Client: What surface of the target does the binder cover?

Consultant: A mostly helical, heavily charged face of a chorismate mutase from Micrococcaceae, along with a short loop. The partner is a 93-residue minibinder that presents its second and third helices. All structures and binding effects here are computed, and only experiments could confirm them.

Client: These are the starting sequences.

Target: MTSLDIESIRAEIDELDREIVELVSRRQHWVEEAGKLKADRAAVQAPDRVEKVIAKVRSIAEESGAAPDVVERMYRAMIAAFIDLELSVHRQHKS

Binder: SEEERERKKKEVREKIEKIIKKMEKVIRELEEEAKGASPSDQTAVASYAEWVKRLIRDFLEADDLEDLEELEKVMKNFLAFLKRQLAKLRAKN

Co-folded model of the target and the binder:
């Protein structure tokens, strides 16, 4: 039935990208809720916590058949981006 | 007093500058050790270096005493973290 042509492969990836962005949006919501709390500023700058998250997602990648090095790079970038977003919101309230 | 506040800001800035020099030194050591390390360790060390750059940027933009005091605390904590990561990496190599 399904042949592996480039258009079919691209369609599968496009659907997965939609699902990934939806999950990122849900994660962002909870990061923003955490950012409204006083203790959250300490957690944003708590590097040991970041390392714990990275260890956890690498383990999940191994169990799921994903490349742990790829997942780690993605998560480190995502965590940094969310911290930058949180700081950007904070600066707007100062202005 | 305003004079005491400005004196304290200068004192904290001097402490922060010393911490920055120490962090930069530890980062250079981490980068050297990472050359023979796993891709995961290399990725981690690159992330630590980016965090030091962010902390330096925050320092250059800070002018409030309370912000500077918080930054000193954060930087001391991060320096200790970097030293622990360096020890771990050396134990692997």
């Amino acid at each position: 039935m399904t042949s592996l042509d480039i258009e079919s492969i691209r369609a599968e990836i496009d659907e997965l990208d939609r699902e990934i962005v939806e999950l990122v949006s849900r994660r962002q919501h909870w990061v923003e809720e955490a950012g409204k709390l006083k203790a959250d500023r300490a957690a944003v700058q708590a590097p040991d916590r970041v390392e714990k998250v990275i260890a956890k997602v690498r383990s999940i990648a191994e169990e799921s058949g994903a490349a742990p090095d790829v997942v780690e790079r993605m998560y480190r970038a995502m965590i940094a981006a969310f911290i930058d977003l949180e700081l950007s919101v904070h600066r707007q309230h100062k202005s | 007093s305003e004079e005491e506040r400005e004196r304290k800001k200068k004192e904290v800035r001097e402490k922060i500058e010393k911490i920055i020099k120490k962090m930069e030194k530890v980062i250079r050591e981490l980068e050297e050790e990472a050359k023979g390390a796993s891709p995961s360790d290399q990725t981690a060390v690159a992330s630590y270096a980016e965090w030091v750059k962010r902390l330096i940027r925050d320092f250059l933009e800070a002018d409030d005493l309370e912000d500077l005091e918080e930054l000193e605390k954060v930087m001391k904590n991060f320096l200790a973290f970097l030293k622990r990561q360096l020890a771990k990496l050396r134990a692997k190599n």

Each trial makes replacements in the binder and is compared with the template, meaning the best design so far.

The first takes glutamate 70 to threonine and phenylalanine 81 to methionine. Glu70 rests against target Arg41, and Phe81 against target Pro47, Asp48 and Glu51. Is the prediction better, worse or equivalent?

Consultant: A far worse binder is predicted, with no reliable placement on the target. Methionine lacks a flat ring to lay against proline, and threonine lacks glutamate's reach and charge. Either could be responsible.

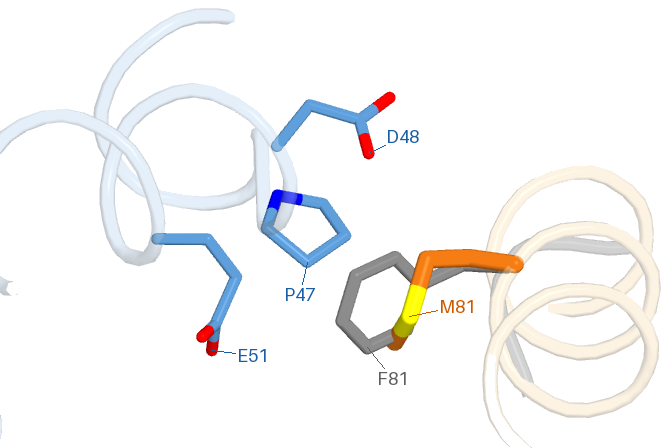
Phenylalanine 81 to methionine, overlaid on the template's pose near target Pro47, Asp48 and Glu51, with the old side chain gray, the new orange and the target blue. These views use one predicted model apiece and draw its polar contacts as dashes; the description keeps to bonds found in a majority of the models.

Client: Take glutamate 70 to glycine and arginine 84 to tyrosine. Glu70 lies against target Arg41, and Arg84 forms a salt bridge with target Asp48. Is the variant predicted to bind less well than the template?

Consultant: Yes, much weaker binding is predicted, and no dependable pose emerges. Tyrosine cannot supply the positive charge, and glycine may loosen the helix besides removing a side chain.

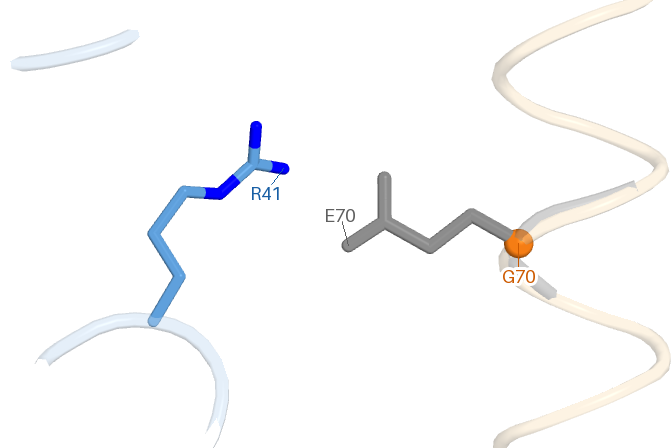
Glutamate 70 to glycine, overlaid on the template's pose beside target Arg41.

Client: Arg54 pairs with target Asp84, and Phe81 covers target Pro47, Asp48 and Glu51. Do arginine 54 to glutamate and phenylalanine 81 to glutamine strengthen the predicted hold?

Consultant: No, predicted binding gets far weaker, and the binder's position is uncertain. Glutamate would face another acid, while glutamine offers little nonpolar surface in place of the ring.

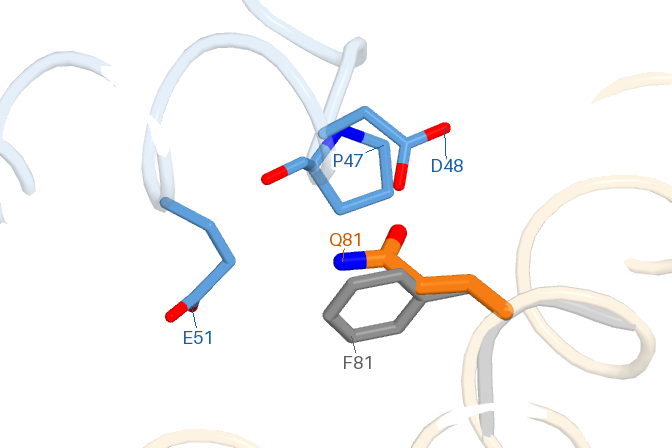
Phenylalanine 81 to glutamine, overlaid on the template's pose near target Pro47, Asp48 and Glu51.

Client: Now alanine 44 to leucine and phenylalanine 81 to valine. Ala44 grazes target Glu72 and Arg76, and Phe81 sits on the Pro47 patch. True or false: this is expected to bind about as well as the template?

Consultant: False; it is predicted to bind far worse, with no trustworthy arrangement. Valine is hydrophobic but probably too short to span the patch, and leucine may crowd its charged neighbors.

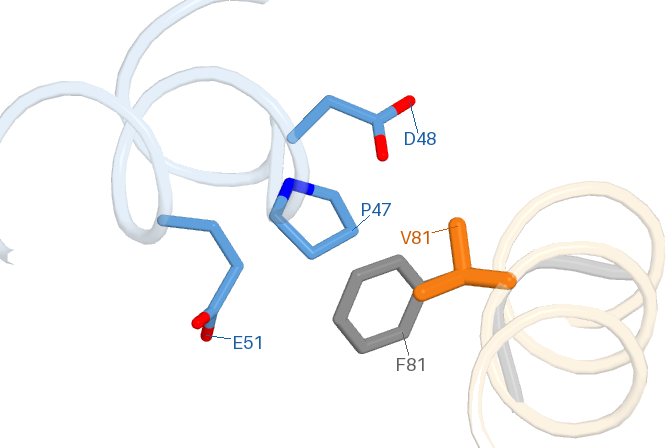
Phenylalanine 81 to valine, overlaid on the template's pose near target Pro47, Asp48 and Glu51.

Client: Thr43 leans on target Arg73, and Ala44 just reaches target Glu72 and Arg76. What is expected from threonine 43 to aspartate with alanine 44 to tryptophan?

Consultant: Greatly diminished binding is expected, with no clear docking position. Aspartate might suit the arginine, but target Asp69 and Glu72 are also nearby, and tryptophan may simply not fit.

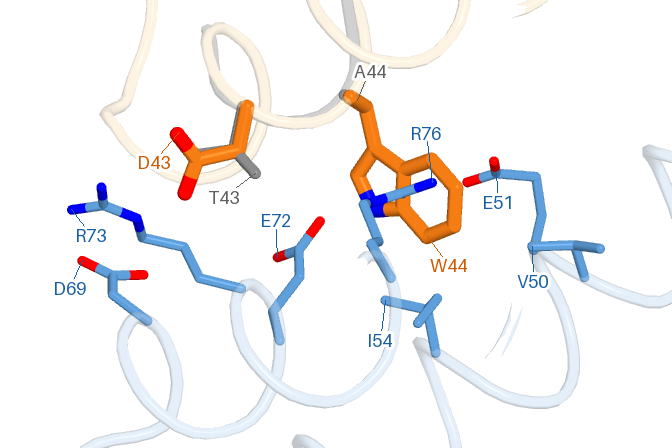
Alanine 44 to tryptophan and threonine 43 to aspartate, overlaid on the template's pose near target Glu51, Glu72, Arg73 and Arg76.

Client: Pro39 brushes target Asp69, and Leu55 has no lasting contact. Are proline 39 to glutamate and leucine 55 to glutamate predicted to give the target a stronger partner?

Consultant: Yes, a stronger one is predicted, and it becomes the template. Glu39 forms a salt bridge with target Arg73 and lies against Asp69 despite their like charges. Glu55 grazes target Gln45. Elsewhere, binder Trp51 settles against target Gln45 and Pro47, and binder Glu70 pairs with target Lys94. The new charge pairs plausibly help, though neither replacement can be credited alone.

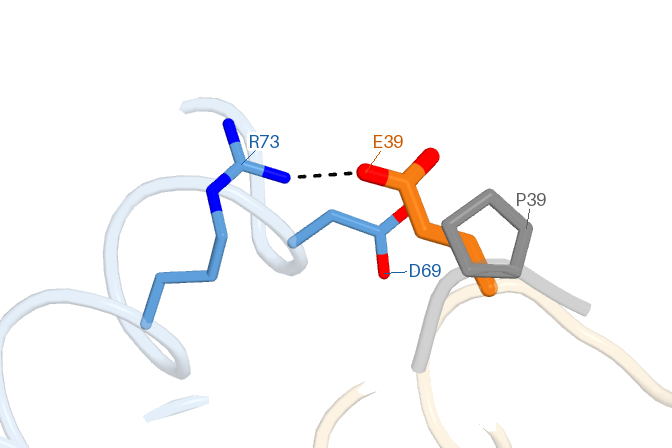
Proline 39 to glutamate, with target Asp69 and Arg73.

Client: Evaluate arginine 54 to histidine with glutamate 55 to arginine. Arg54 bridges to target Asp84, and Glu55 skims target Gln45. Better, worse or equivalent?

Consultant: A worse binder, by prediction. His54 hydrogen-bonds to Asp84 while Arg55 takes over the salt bridge. The binder gains links to target Gln45 and Arg41, but loses its Ser47 hydrogen bond to target Arg76, its Tyr48 packing on target Glu51 and its Trp51 packing on target Pro47. Moving the positive charge may shift how the helix sits.

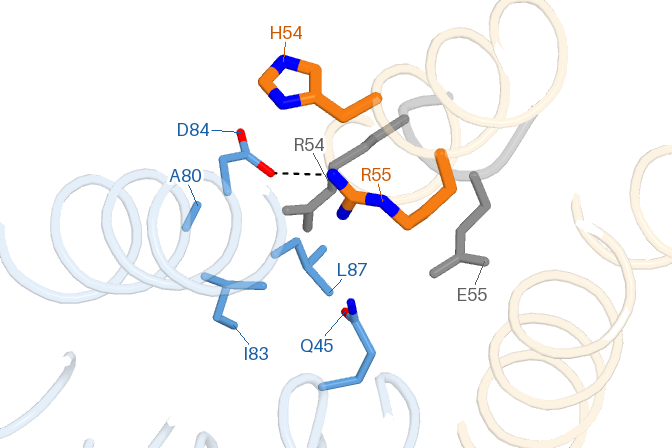
Arginine 54 to histidine and glutamate 55 to arginine, with target Gln45, Ile83 and Asp84.

Client: Glu70 meets target Arg41 and Lys94, and Arg84 pairs with target Asp48. Would glutamate 70 to lysine with arginine 84 to glutamine be expected to bind less well?

Consultant: Yes, it is expected to bind far less well, and no convincing pose appears. Lysine would put a positive charge between two others, and glutamine cannot form the salt bridge.

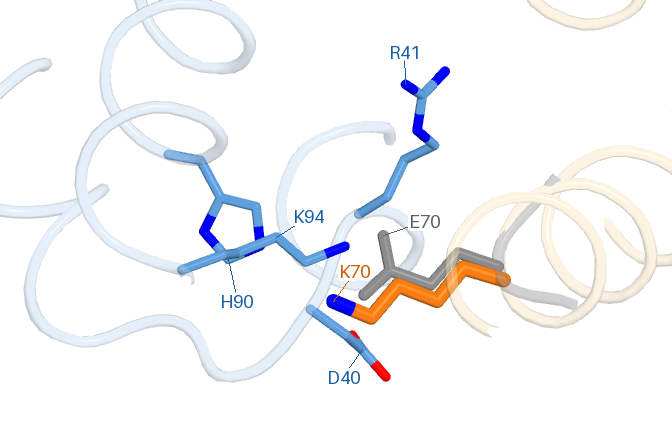
Glutamate 70 to lysine, overlaid on the template's pose among target Asp40, Arg41, His90 and Lys94.

Client: Ala44 lightly contacts target Glu72 and Arg76, and Leu71 presses on target Arg41. Do alanine 44 to proline and leucine 71 to alanine tighten the modelled binding?

Consultant: No, predicted binding falls sharply and the placement is unreliable. Proline tends to disrupt a helix, and alanine would offer less support to the arginine's long side chain.

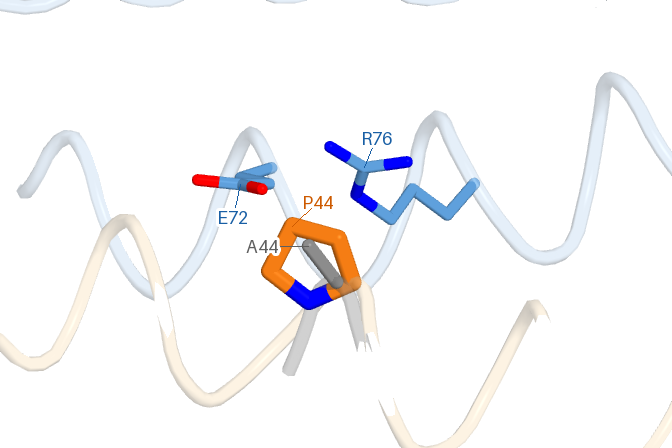
Alanine 44 to proline, overlaid on the template's pose near target Glu72 and Arg76.

Client: Consider lysine 73 to methionine and phenylalanine 78 to serine. Lys73 bridges to target Asp40 and touches Ala42, while Phe78 lies on target Pro47. True or false: predicted binding stays about equal?

Consultant: False; the modelled binding is worse. Met73 keeps the Ala42 contact without the salt bridge, and Ser78 makes no lasting contact. Both the charge pair and the ring may contribute.

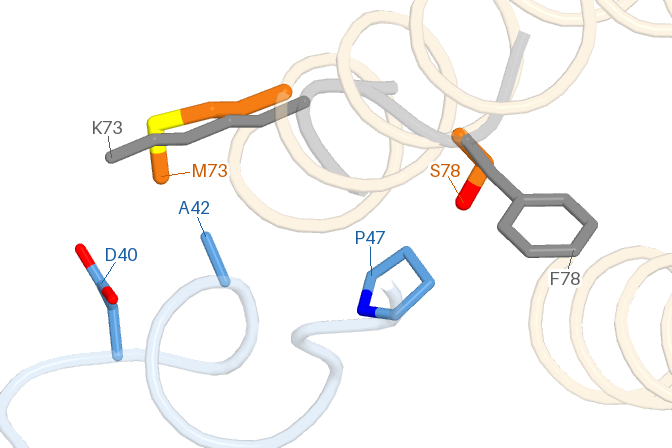
Lysine 73 to methionine and phenylalanine 78 to serine, with target Asp40, Ala42 and Pro47.

Client: Glu39 pairs with target Arg73 beside Asp69, and Tyr48 both packs against and hydrogen-bonds to target Glu51. What should one expect of glutamate 39 to lysine with tyrosine 48 to phenylalanine?

Consultant: A large loss of binding is expected, with no settled pose. Lysine could suit Asp69 but would repel Arg73, and phenylalanine keeps the ring without its hydrogen-bond donor.

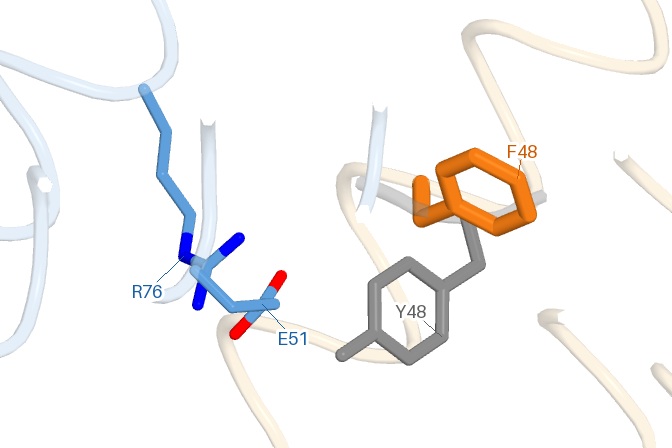
Tyrosine 48 to phenylalanine, overlaid on the template's pose near target Glu51 and Arg76.

Client: Are tyrosine 48 to leucine and leucine 71 to methionine expected to make a stronger partner? Tyr48 holds target Glu51, and Leu71 supports target Arg41.

Consultant: No, a far weaker one is predicted, without a credible pose. Leucine has neither ring nor donor, which seems the likelier cause, although methionine's different shape could also matter.

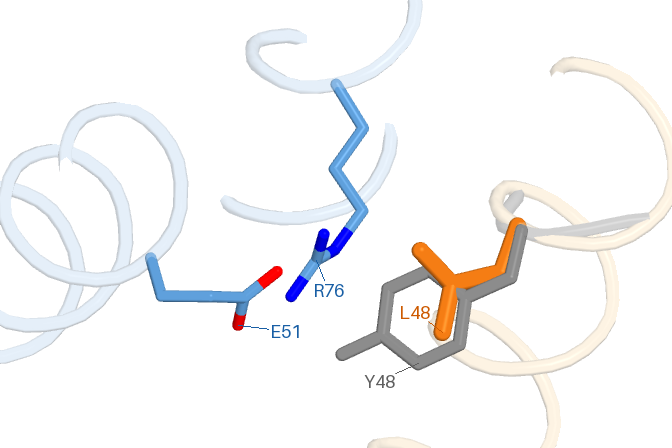
Tyrosine 48 to leucine, overlaid on the template's pose near target Glu51 and Arg76.

Client: Evaluate arginine 54 to glutamate with lysine 73 to tyrosine. The old residues form salt bridges with target Asp84 and Asp40 respectively, and Lys73 also touches Ala42. Better, worse or equivalent?

Consultant: Far worse in the prediction, with the binder's position unresolved. Two positive partners for target acids disappear, and one turns negative, which probably adds repulsion.

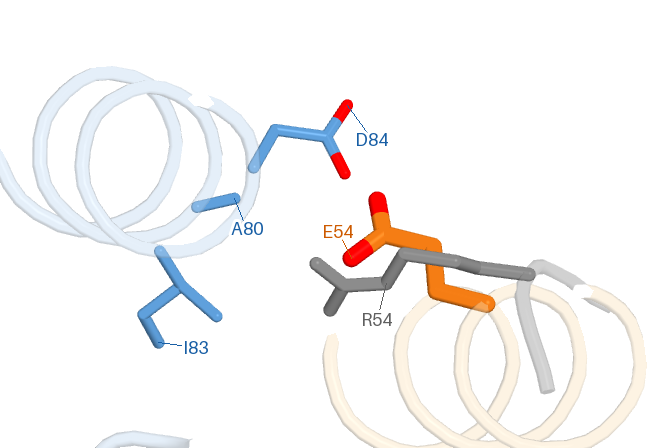
Arginine 54 to glutamate, with target Ala80, Ile83 and Asp84.

Client: Tyr48 packs and hydrogen-bonds at target Glu51, and Val74 touches target Arg41, Ala42 and Gln45. Is weaker binding predicted for tyrosine 48 to tryptophan with valine 74 to alanine?

Consultant: No; better binding is predicted, and this becomes the template. Trp48 keeps both interactions with Glu51, and Ala74 keeps Arg41 and Ala42. Binder Glu55 and Asp58 now engage target Arg41, binder Glu70 shifts its packing from Arg41 to target Asp40, and binder Trp51 leaves target Pro47. Like tyrosine, tryptophan combines a ring with a donor, which phenylalanine and leucine do not. The smaller alanine may also let Arg41 settle differently.

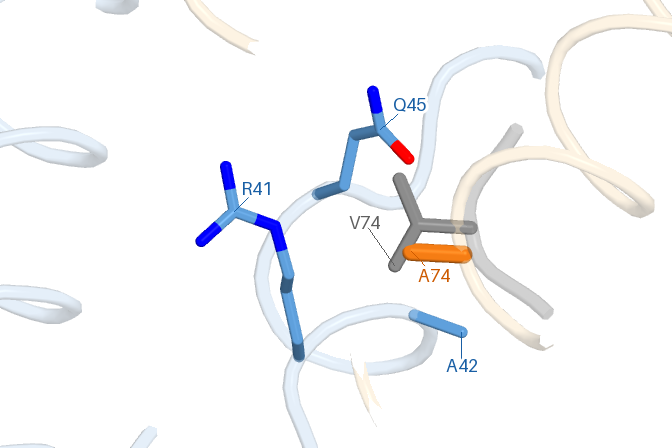
Valine 74 to alanine, with target Arg41, Ala42 and Gln45.

Client: Ser47 now only grazes target Arg76. Glu70 touches target Asp40, hydrogen-bonds to His90 and the Arg41 backbone, and bridges to Lys94. Do serine 47 to glutamate and glutamate 70 to alanine strengthen the computed hold?

Consultant: No, computed binding gets weaker. Glu47 rests against Arg76, but Ala70 retains only a faint contact with Arg41. The lost polar network probably outweighs the added packing.

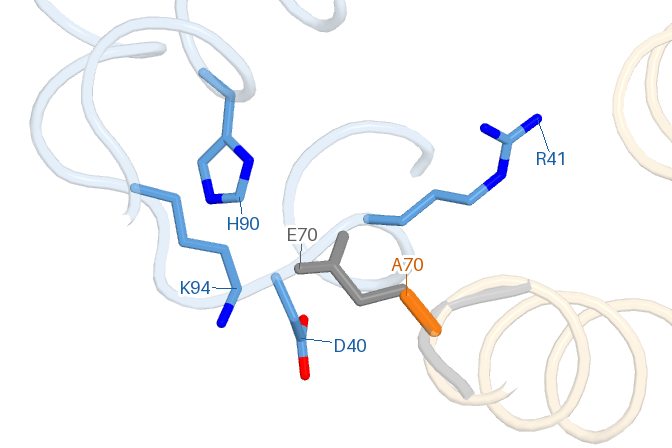
Glutamate 70 to alanine, with target Asp40, Arg41, His90 and Lys94.

Client: Glu55 pairs with target Arg41, and Phe81 covers the Pro47 patch. True or false: glutamate 55 to aspartate with phenylalanine 81 to asparagine is expected to bind about like the template?

Consultant: False; the prediction is far worse, with no secure pose. Aspartate keeps the charge but has less reach. Every variant lacking Phe81 fares this badly, suggesting the ring matters, though each carries a second replacement.

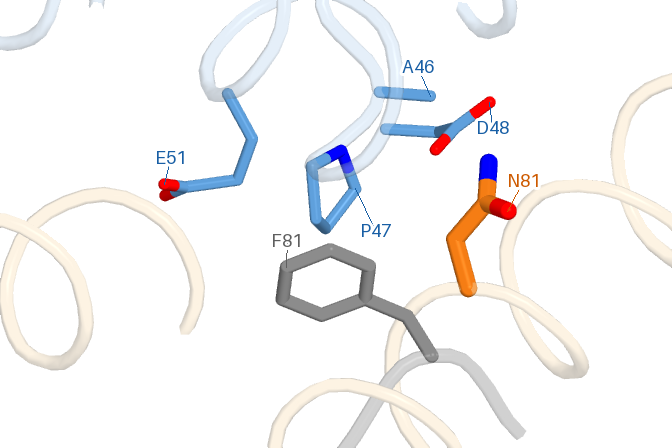
Phenylalanine 81 to asparagine, overlaid on the template's pose near target Ala46, Pro47, Asp48 and Glu51.

Client: Trp51 packs against target Gln45, Ile83 and Leu87, while Asn77 skims target Pro47. What is the expected outcome of tryptophan 51 to methionine with asparagine 77 to glutamate?

Consultant: Improved binding is expected, making this the template. Met51 keeps Gln45 and Ile83, and Glu77 just reaches target Ala42. Binder Glu55 trades its Arg41 salt bridge for packing on Gln45. Flexible methionine may fit more comfortably, but the contacts do not clearly explain the gain.

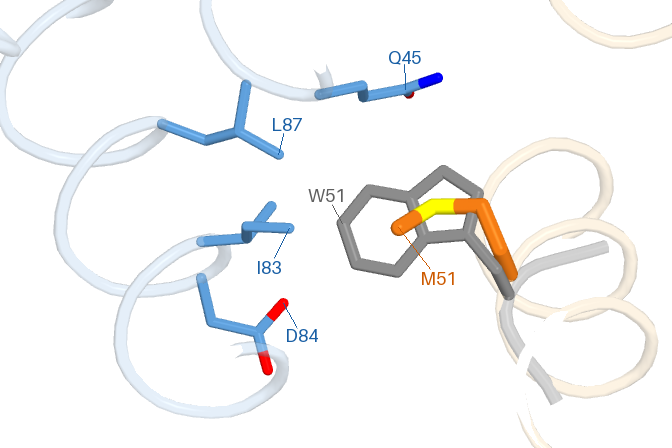
Tryptophan 51 to methionine, with target Gln45, Ile83, Asp84 and Leu87.

Client: Neither Glu31, in the first helix, nor Glu61, in the second, has a lasting target contact. Are glutamate 31 to glutamine and glutamate 61 to lysine predicted to give a stronger partner?

Consultant: No, a roughly equivalent one is predicted, so the template stays. Binder Thr43 picks up a contact with target Glu72, but both new side chains remain off the interface, presumably why their charges matter little.

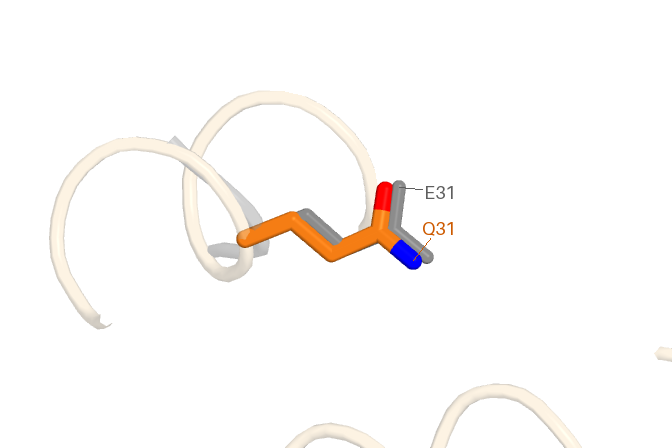
Glutamate 31 to glutamine, with no target residue close enough to draw.

Client: Which design is best overall?

Consultant: The one carrying Glu39, Trp48, Met51, Glu55, Ala74 and Glu77. It is predicted to bind far better than the start, with a confidently modelled interface.

Its sequence is: SEEERERKKKEVREKIEKIIKKMEKVIRELEEEAKGASESDQTAVASWAEMVKREIRDFLEADDLEDLEELEKAMKEFLAFLKRQLAKLRAKN

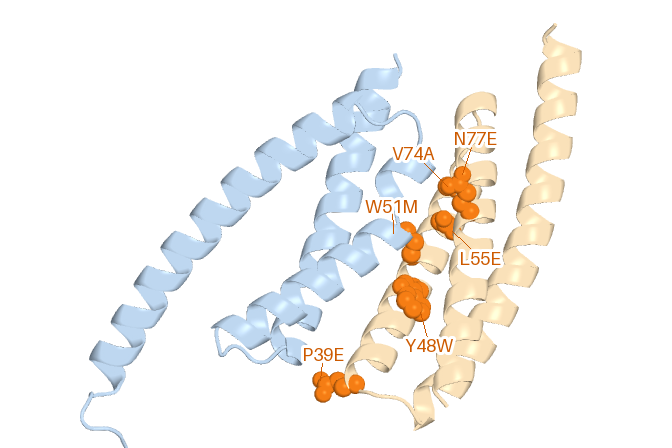
The final complex, with the target pale blue, the binder pale orange and side chains that differ from the start as orange spheres.

Client: What does this target want from a binder?

Consultant: The predictions favor matched charges around a few packing residues, though paired replacements leave individual contributions uncertain. The binder's Phe78 and Phe81 cover target Pro47. Position 48 suits a ring that can donate a hydrogen bond to target Glu51, methionine serves at 51 against target Gln45 and Ile83, and Leu71 and a small Ala74 accommodate target Arg41.

Positive side chains are favored at binder positions 54, 73 and 84, facing target Asp84, Asp40 and Asp48 respectively. Acids are favored at 39, facing target Arg73, at 58, facing Arg41, and at 70, reaching His90 and Lys94. Binder Glu55 adds a hydrogen bond to target Gln45.

The predictions argue against reversing or removing those charges, giving up the two phenylalanine rings, dropping the donor at 48, or putting bulk or proline at 44.